Redesigning a minibinder for a SUKH superfamily protein

Our target was a SUKH superfamily protein from Actinomycetes: MWRDLIEGICDDADFGTPAAQREIDAAARAVGSPLPDDLSSLLMECGEVTAWYGTPYVWSANRIADENVKMYTDQAMADLYLPFEGLLFFGDNGGGDRFAFVMRGGRNHIFVWEHESDSRRWVAGGLEDYLWRSLTDGGDSWYQET

We started from this 82-residue minibinder: MSEEEEFAKRAREELIPFLKAFKRLLSEGKSEDEAAEQVKKDARKRWRKSLKRKGLEHLLDFLEEFIDEFIEELREKYKELQ

A model of the two together, with the target as the first chain:
């Protein structure tokens, strides 16, 4: 159970309203591909995940839909950054950096997009790995190079 | 140092992370008052859990007095950085 896993890592995590199937389907349509199974099941169980300083580690399904459309289609983004095709964004660090699944090859690898540098870099091997790394840290050190 | 002073010192070490949260809420369209209230709620929840876990429930009343001061400090820090 995703809720039990997350509460075991971080006992002050907050959840949202569990996503309805229609909200999962709408997010998939907005992104142009099915959501990873783990992400879908987490959203339908937990709704969203915030923790620590109100940091939105996993967005709601509706926010995933909205934010990915912005990342793919906003001209201001296209003027500043390389295209985001193939990335499914699902959370952020609370400061502009965003986390995404790489939708290539059937794997659930997770990359960070660092907004100041436009860098795209592997940070976790899947949703459970991401939750473990991010929620045990509570800051940015777990994904930043030192 | 008193228990109250130690709590306040530890809480203030989290000013920058909560300021980051405040700025994120503003960027999402919240007013300053709305963002401050959300940060206050998040800080209260986090620190109430910490006090209870440490067996320091007698400090919960102090926390309620302290948290308004903390939010004022956070808003002043935000103004300094503008």
């Amino acid at each position: 159970m995703w809720r039990d896993l997350i509460e075991g890592i971080c006992d002050d995590a907050d959840f949202g309203t569990p996503a309805a199937q229609r909200e999962i389907d709408a997010a998939a349509r907005a992104v142009g591909s099915p959501l990873p199974d783990d992400l879908s099941s987490l959203l339908m169980e937990c709704g969203e995940v915030t923790a620590w300083y109100g940091t939105p580690y996993v967005w709601s399904a509706n926010r995933i839909a909205d934010e990915n459309v912005k990342m793919y289609t906003d001209q201001a983004m296209a003027d500043l950054y390389l295209p985001f095709e193939g990335l499914l964004f699902f959370g952020d660090n609370g400061g502009g950096d965003r986390f995404a699944f790489v939708m290539r090859g059937g794997r659930n690898h997770i990359f960070v997009w660092e907004h100041e540098s436009d860098s795209r870099r592997w940070v976790a091997g899947g949703l459970e790995d991401y939750l473990w790394r991010s929620l045990t840290d509570g800051g940015d050190s777990w994904y930043q190079e030192t | 140092m008193s228990e109250e002073e130690e709590f306040a010192k530890r809480a203030r070490e989290e000013l920058i992370p909560f300021l980051k949260a405040f700025k994120r809420l503003l960027s999402e369209g919240k007013s300053e008052d709305e963002a401050a209230e959300q940060v206050k709620k998040d800080a209260r929840k986090r620190w109430r859990k910490s006090l209870k876990r440490k067996g320091l429930e007698h400090l919960l009343d102090f926390l309620e007095e302290f948290i308004d001061e903390f939010i004022e400090e956070l808003r002043e820090k935000y103004k300094e950085l503008q």

All the structures and outcomes here came from computer prediction rather than measurement, and real binding may differ.

The first mutant combined R24→M and E28→Q in the binder's first helix with D42→E and K45→H in its second. On the target, R24 had hydrogen-bonded to the G54 backbone and touched P56 and G94, while D42 had grazed Y53 and G54. E28 and K45 had formed salt bridges with target R63 and D14, respectively. With these changes, the binder was predicted to bind more loosely. It could not be placed reliably, perhaps because it had given up complementary charges.

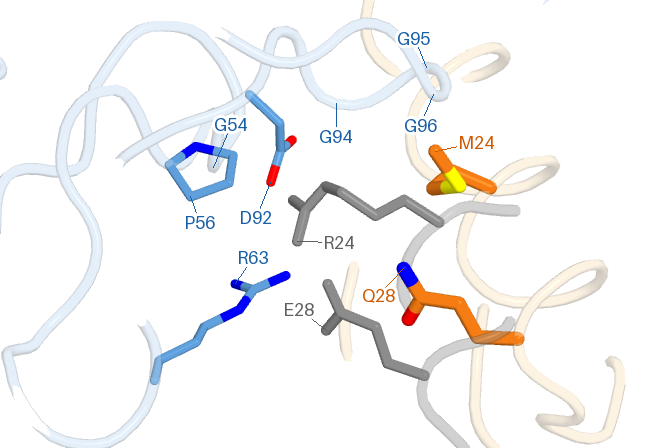
R24→M and E28→Q near target G54, P56 and R63, with old side chains gray, new ones orange and target residues blue. Throughout, dashed lines are the polar contacts of just the one model drawn; the text counts only contacts that most of the models share.

Next came F18→L, in the first helix, where the phenylalanine had rested against Y53 in a target loop. Beside the starting design, this mutant was predicted to bind far better, and it became the working design. Leucine kept that contact, binder E14 and P17 reached target W52, and R24 moved its hydrogen bond to the target's Y53 backbone. Swapping the ring for a branched side chain may have let the helix settle differently.

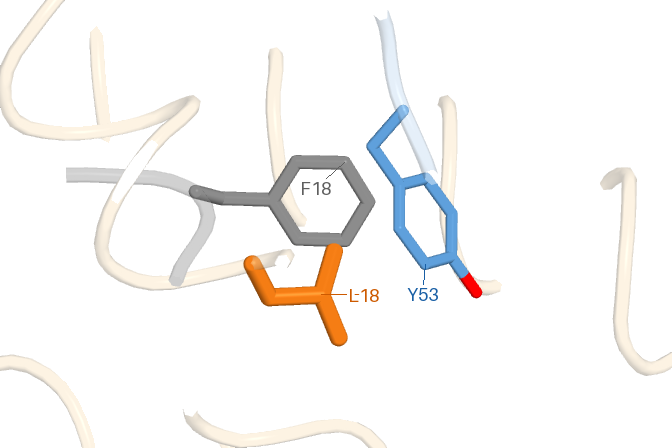
F18→L beside target Y53.

We then tried E14→R, P17→A, K20→N and D42→Q. E14 had hydrogen-bonded to target Y53, P17 had touched target W52 and G138, and D42 had leaned on Y53. K20 had bonded to the target's N93 backbone and paired with its D140. The bottom line was much poorer predicted binding. No dependable arrangement emerged, though losing lysine's charge and reach beside an aspartate could have contributed.

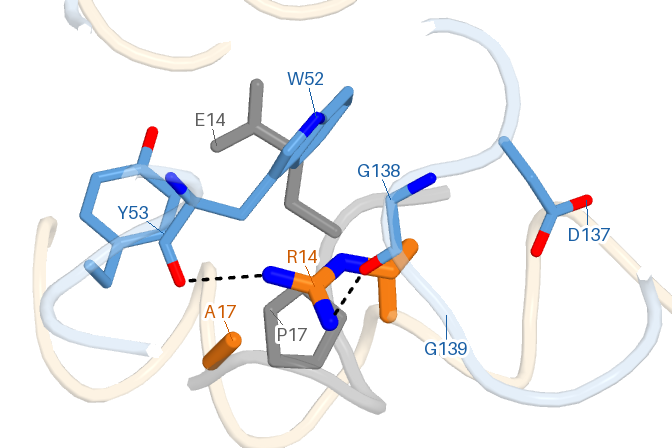
E14→R and P17→A near target W52, Y53 and G138.

Another mutant paired K20→R, at the lysine holding target N93 and D140, with R24→Y, at the arginine bonded to the target's Y53 backbone. Applied to the working design, the pair was predicted to disfavor binding strongly. The binder's position became uncertain, so contacts could not tell us which change mattered.

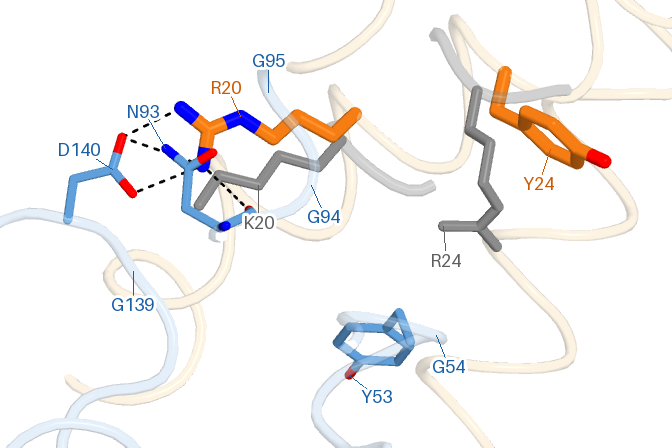
K20→R and R24→Y near target Y53, N93 and D140.

Then came L18→M, R24→M, A43→Q and W47→I. All four old residues had met target Y53: L18 by packing, A43 only faintly, and R24 and W47 through hydrogen bonds. This mutant was expected to bind much more loosely, and it had no trustworthy placement. Neither methionine nor isoleucine has a side chain that donates hydrogen bonds, which may have weakened the hold on that tyrosine.

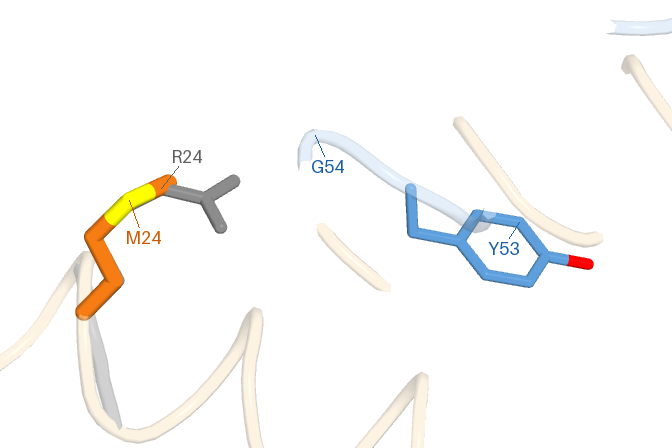
R24→M near target Y53 and G54, with the mutant overlaid on the earlier design's pose.

We moved to L18→P, K20→H, A21→R and D42→N. L18 and D42 had lain against target Y53, A21 had brushed it, and K20 had paired with target D140. Next to the working design, the mutant was predicted to bind far worse. The binder shifted, H20 bonded to the target's G94 backbone with no salt bridge, and E14 left Y53 to sit near the like-charged target D137. That repulsion, or a proline distorting the helix, may have outweighed a new bond from N42 to the target's W52 backbone.

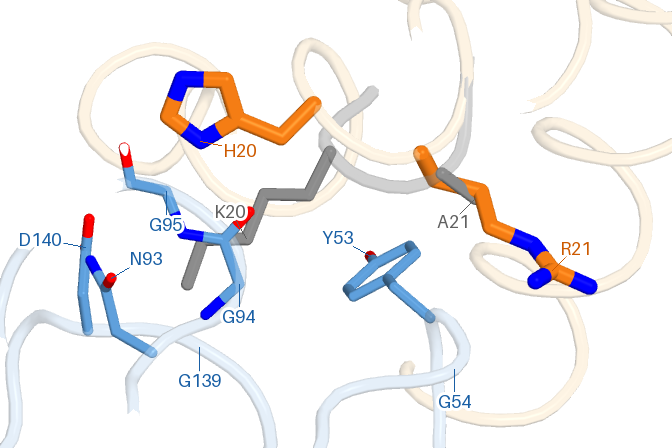
K20→H and A21→R near target Y53, G94 and D140.

We next tried R24→Y alone, replacing the arginine bonded to the target's Y53 backbone. The computed verdict was much poorer binding, with no reliable picture of the complex. In this setting, a rigid ring apparently could not stand in for arginine's long, flexible hydrogen-bond donor.

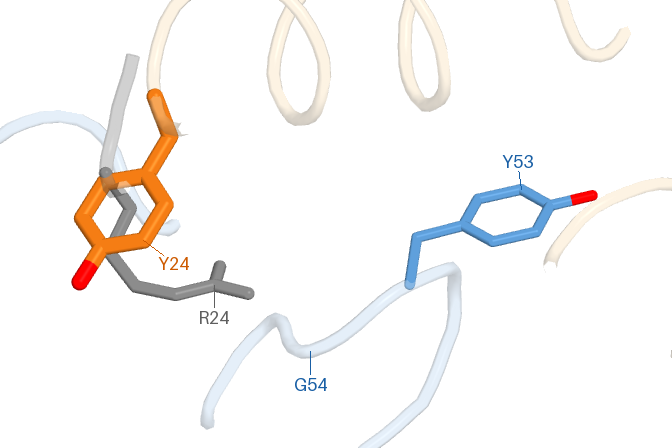
R24→Y beside target Y53 and G54.

The following mutant joined K20→R, at the contact with target N93 and D140, to D42→L, where the aspartate had pressed on target Y53. Together they were predicted to favor binding, and both entered the working design. R20 kept the backbone bond and salt bridge and lay across target G94 and G95, while L42 stayed against Y53. Arginine's flat tip can suit exposed glycine backbone, and leucine is a more hydrophobic neighbor for an aromatic ring, but we could not divide the credit.

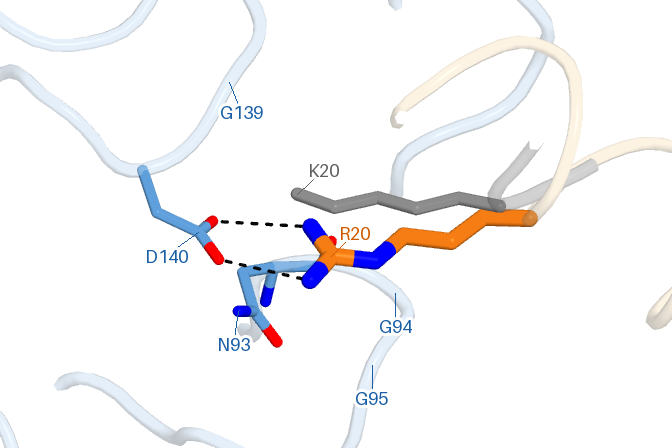
K20→R near target N93, G94, G95 and D140.

On that background we tried E3→A with R24→Y. E3, early in the first helix, had no stable partner, whereas R24 had bonded to the target's Y53 backbone and touched G54. The resulting binder was predicted to hold on much more loosely. Neither new residue engaged the target steadily, which pointed to the lost arginine contacts.

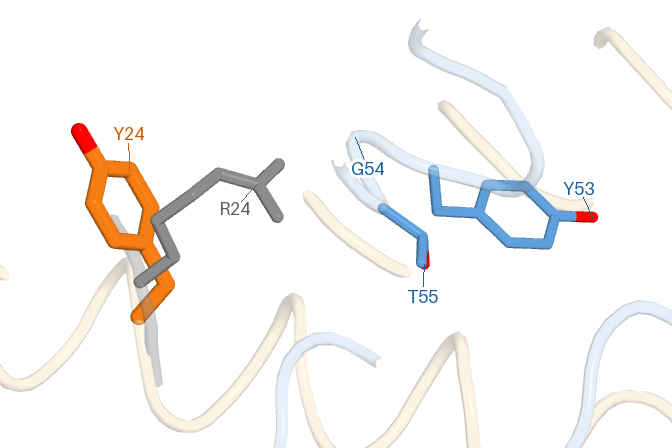
R24→Y near target Y53, G54 and T55.

Next were R20→K, A21→H, L42→K and L56→Q. R20 had held target N93 and D140, A21 and L42 had flanked target Y53, and L56, in the third helix, had no regular partner. Compared with the working design, this mutant was modelled to bind worse. K20 kept the polar contacts and H21 bonded to the target's Y53 backbone, but binder P17 lost touch with that residue. Larger or more polar neighbors may have fitted the ring less well.

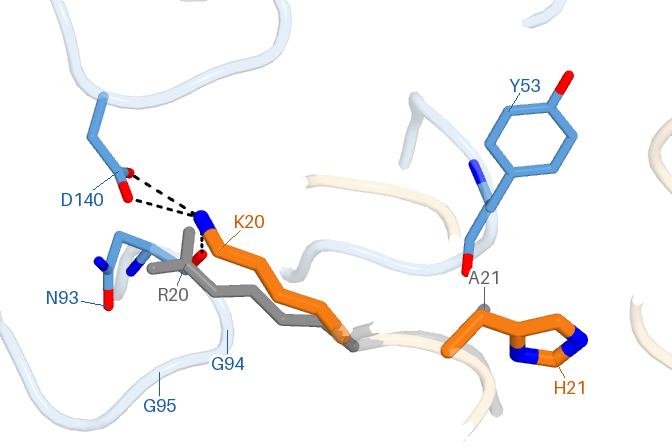
R20→K and A21→H near target Y53, N93 and D140.

We returned to R24→Y alone, now with R20 and L42 present and the old arginine touching target Y53 and G54. The bottom line was far poorer predicted binding. Y24 found no lasting partner, so it seemed to surrender a backbone bond for nothing in this pose.

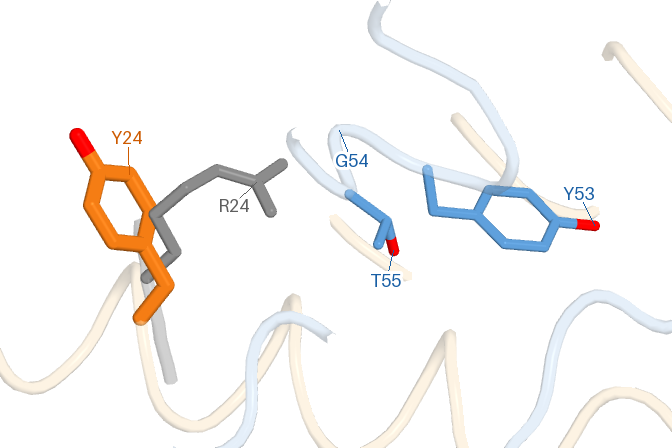
R24→Y beside target Y53, G54 and T55.

Then E4→K accompanied R24→Y. E4, in the first helix, had made no steady contact, while R24 had held the target's Y53 backbone. The combination was predicted to disfavor binding heavily. Neither replacement settled on the target, and reversing a charge outside the interface evidently offered no rescue.

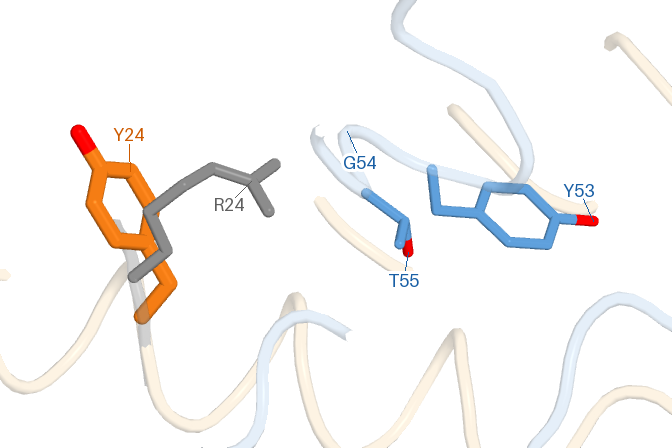
R24→Y with target Y53, G54 and T55.

We turned to E14→W and P17→T. Both old residues had touched target W52 and Y53, with E14 also hydrogen-bonding to Y53. So altered, the binder was expected to bind much more loosely. W14 spread onto target G138 and G139 but lacked that bond, T17 missed W52, and binder R20 lost its bond to target N93. The extra bulk may have nudged the helix out of place.

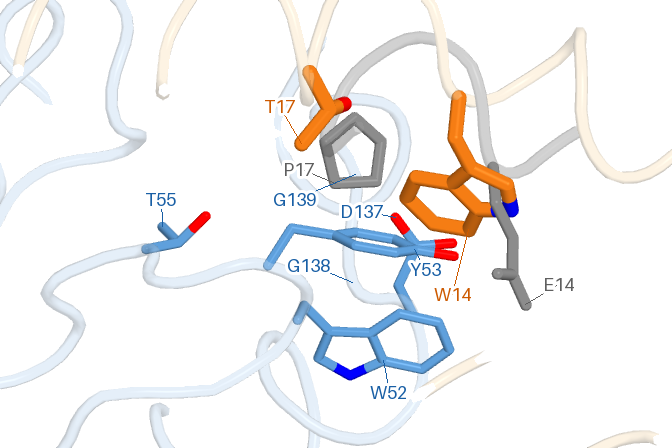
E14→W and P17→T near target W52, Y53, G138 and G139.

Next we tried A21→S and R24→S. A21 had sat against target Y53, and R24 had bonded to its backbone. Next to the working design, the mutant was predicted to bind far worse. S21 made its own bond to that backbone, but S24 touched nothing consistently and was probably too short to reach.

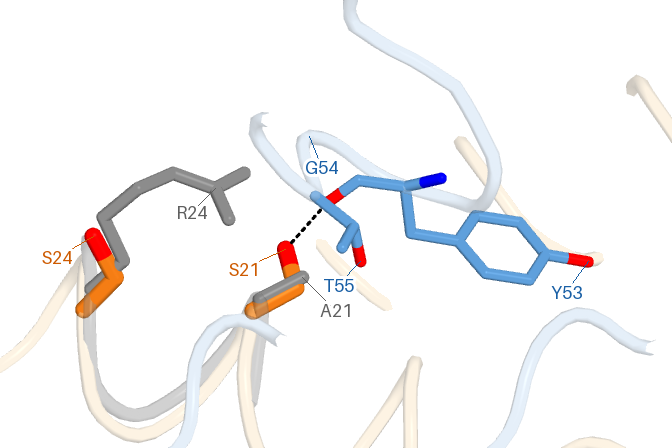
A21→S and R24→S near target Y53, G54 and T55.

Then came L18→W, R24→Y, S27→D and R53→K. L18 and R24 had contacted target Y53, and S27 had no steady partner. The binder's R53, in the second helix, had paired with target D11. The predicted result was improved binding, and all four changes joined the working design.

The binder shifted, and Y24 now lay against target P56, D92 and G94, hydrogen-bonding to R63 and D92. Binder E28 and K45 gained salt bridges with target R63 and D14, although E14 and P17 left target W52. W18 stayed on Y53, K53 kept its salt bridge, and D27 remained unengaged. The bulky tryptophan may have tilted the helix so that tyrosine could use both ring and hydroxyl, but no mutant isolated that effect.

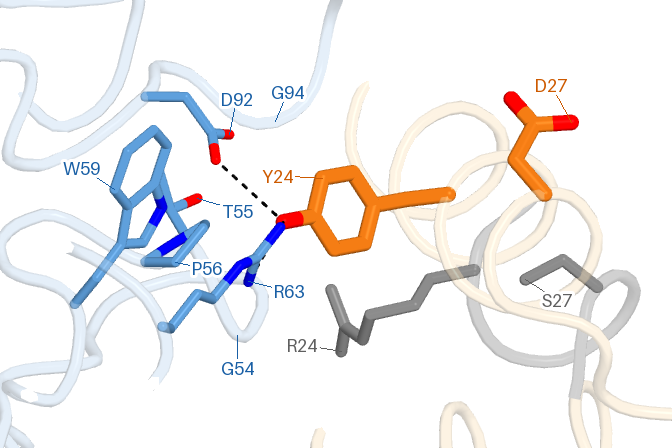
R24→Y and S27→D near target P56, R63, D92 and G94.

We followed with Y24→Q and K45→E, replacing the tyrosine nestled by target P56, R63 and D92 and the lysine paired with target D14. Applied to the working design, they were predicted to disfavor binding strongly, and the binder could no longer be placed with confidence. Glutamine lacks the ring, and glutamate would face a like charge, so either could have been responsible.

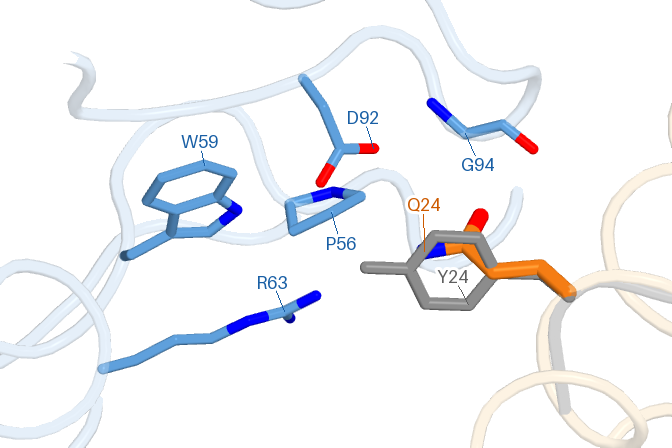
Y24→Q near target P56, R63 and D92, with the mutant overlaid on the earlier design's pose.

The best design overall therefore carried F18→W, K20→R, R24→Y, S27→D, D42→L and R53→K. It had a confidently modelled interface and was predicted to bind far better than the start.

Its sequence was: MSEEEEFAKRAREELIPWLRAFKYLLDEGKSEDEAAEQVKKLARKRWRKSLKKKGLEHLLDFLEEFIDEFIEELREKYKELQ

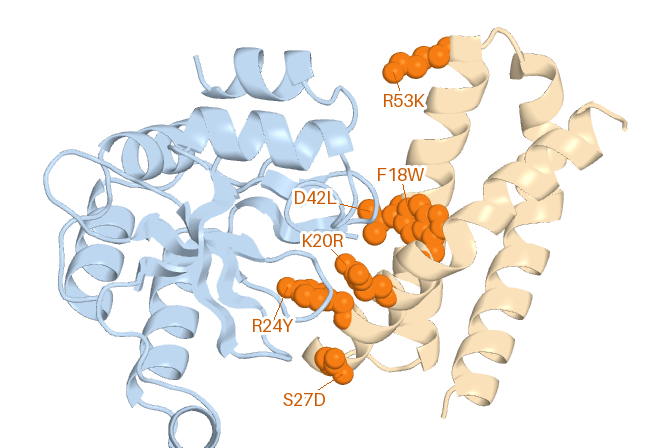
The final complex, with the target pale blue, the binder pale orange and side chains that differ from the start as orange spheres.

So what did this target want? The predictions favored surrounding its Y53 with binder E14, P17, a small A21 and a hydrophobic residue at 18, either leucine or, in the shifted pose, tryptophan. They favored a long positive side chain at 20 to reach target N93 and D140, with arginine arriving alongside leucine at 42. Position 24 depended on its setting: arginine suited the earlier pose, and tyrosine succeeded only in the company of W18, D27 and K53.

The favored design also matched charges, with binder E28 facing target R63, and K45, R46, K49 and K53 lining the target's acidic loop at D11, D12 and D14. The predictions argued against short or neutral residues at 20, methionine, serine or glutamine at 24, bulk at 14, proline at 18 and an acid at 45, although each of these was tried only alongside other changes.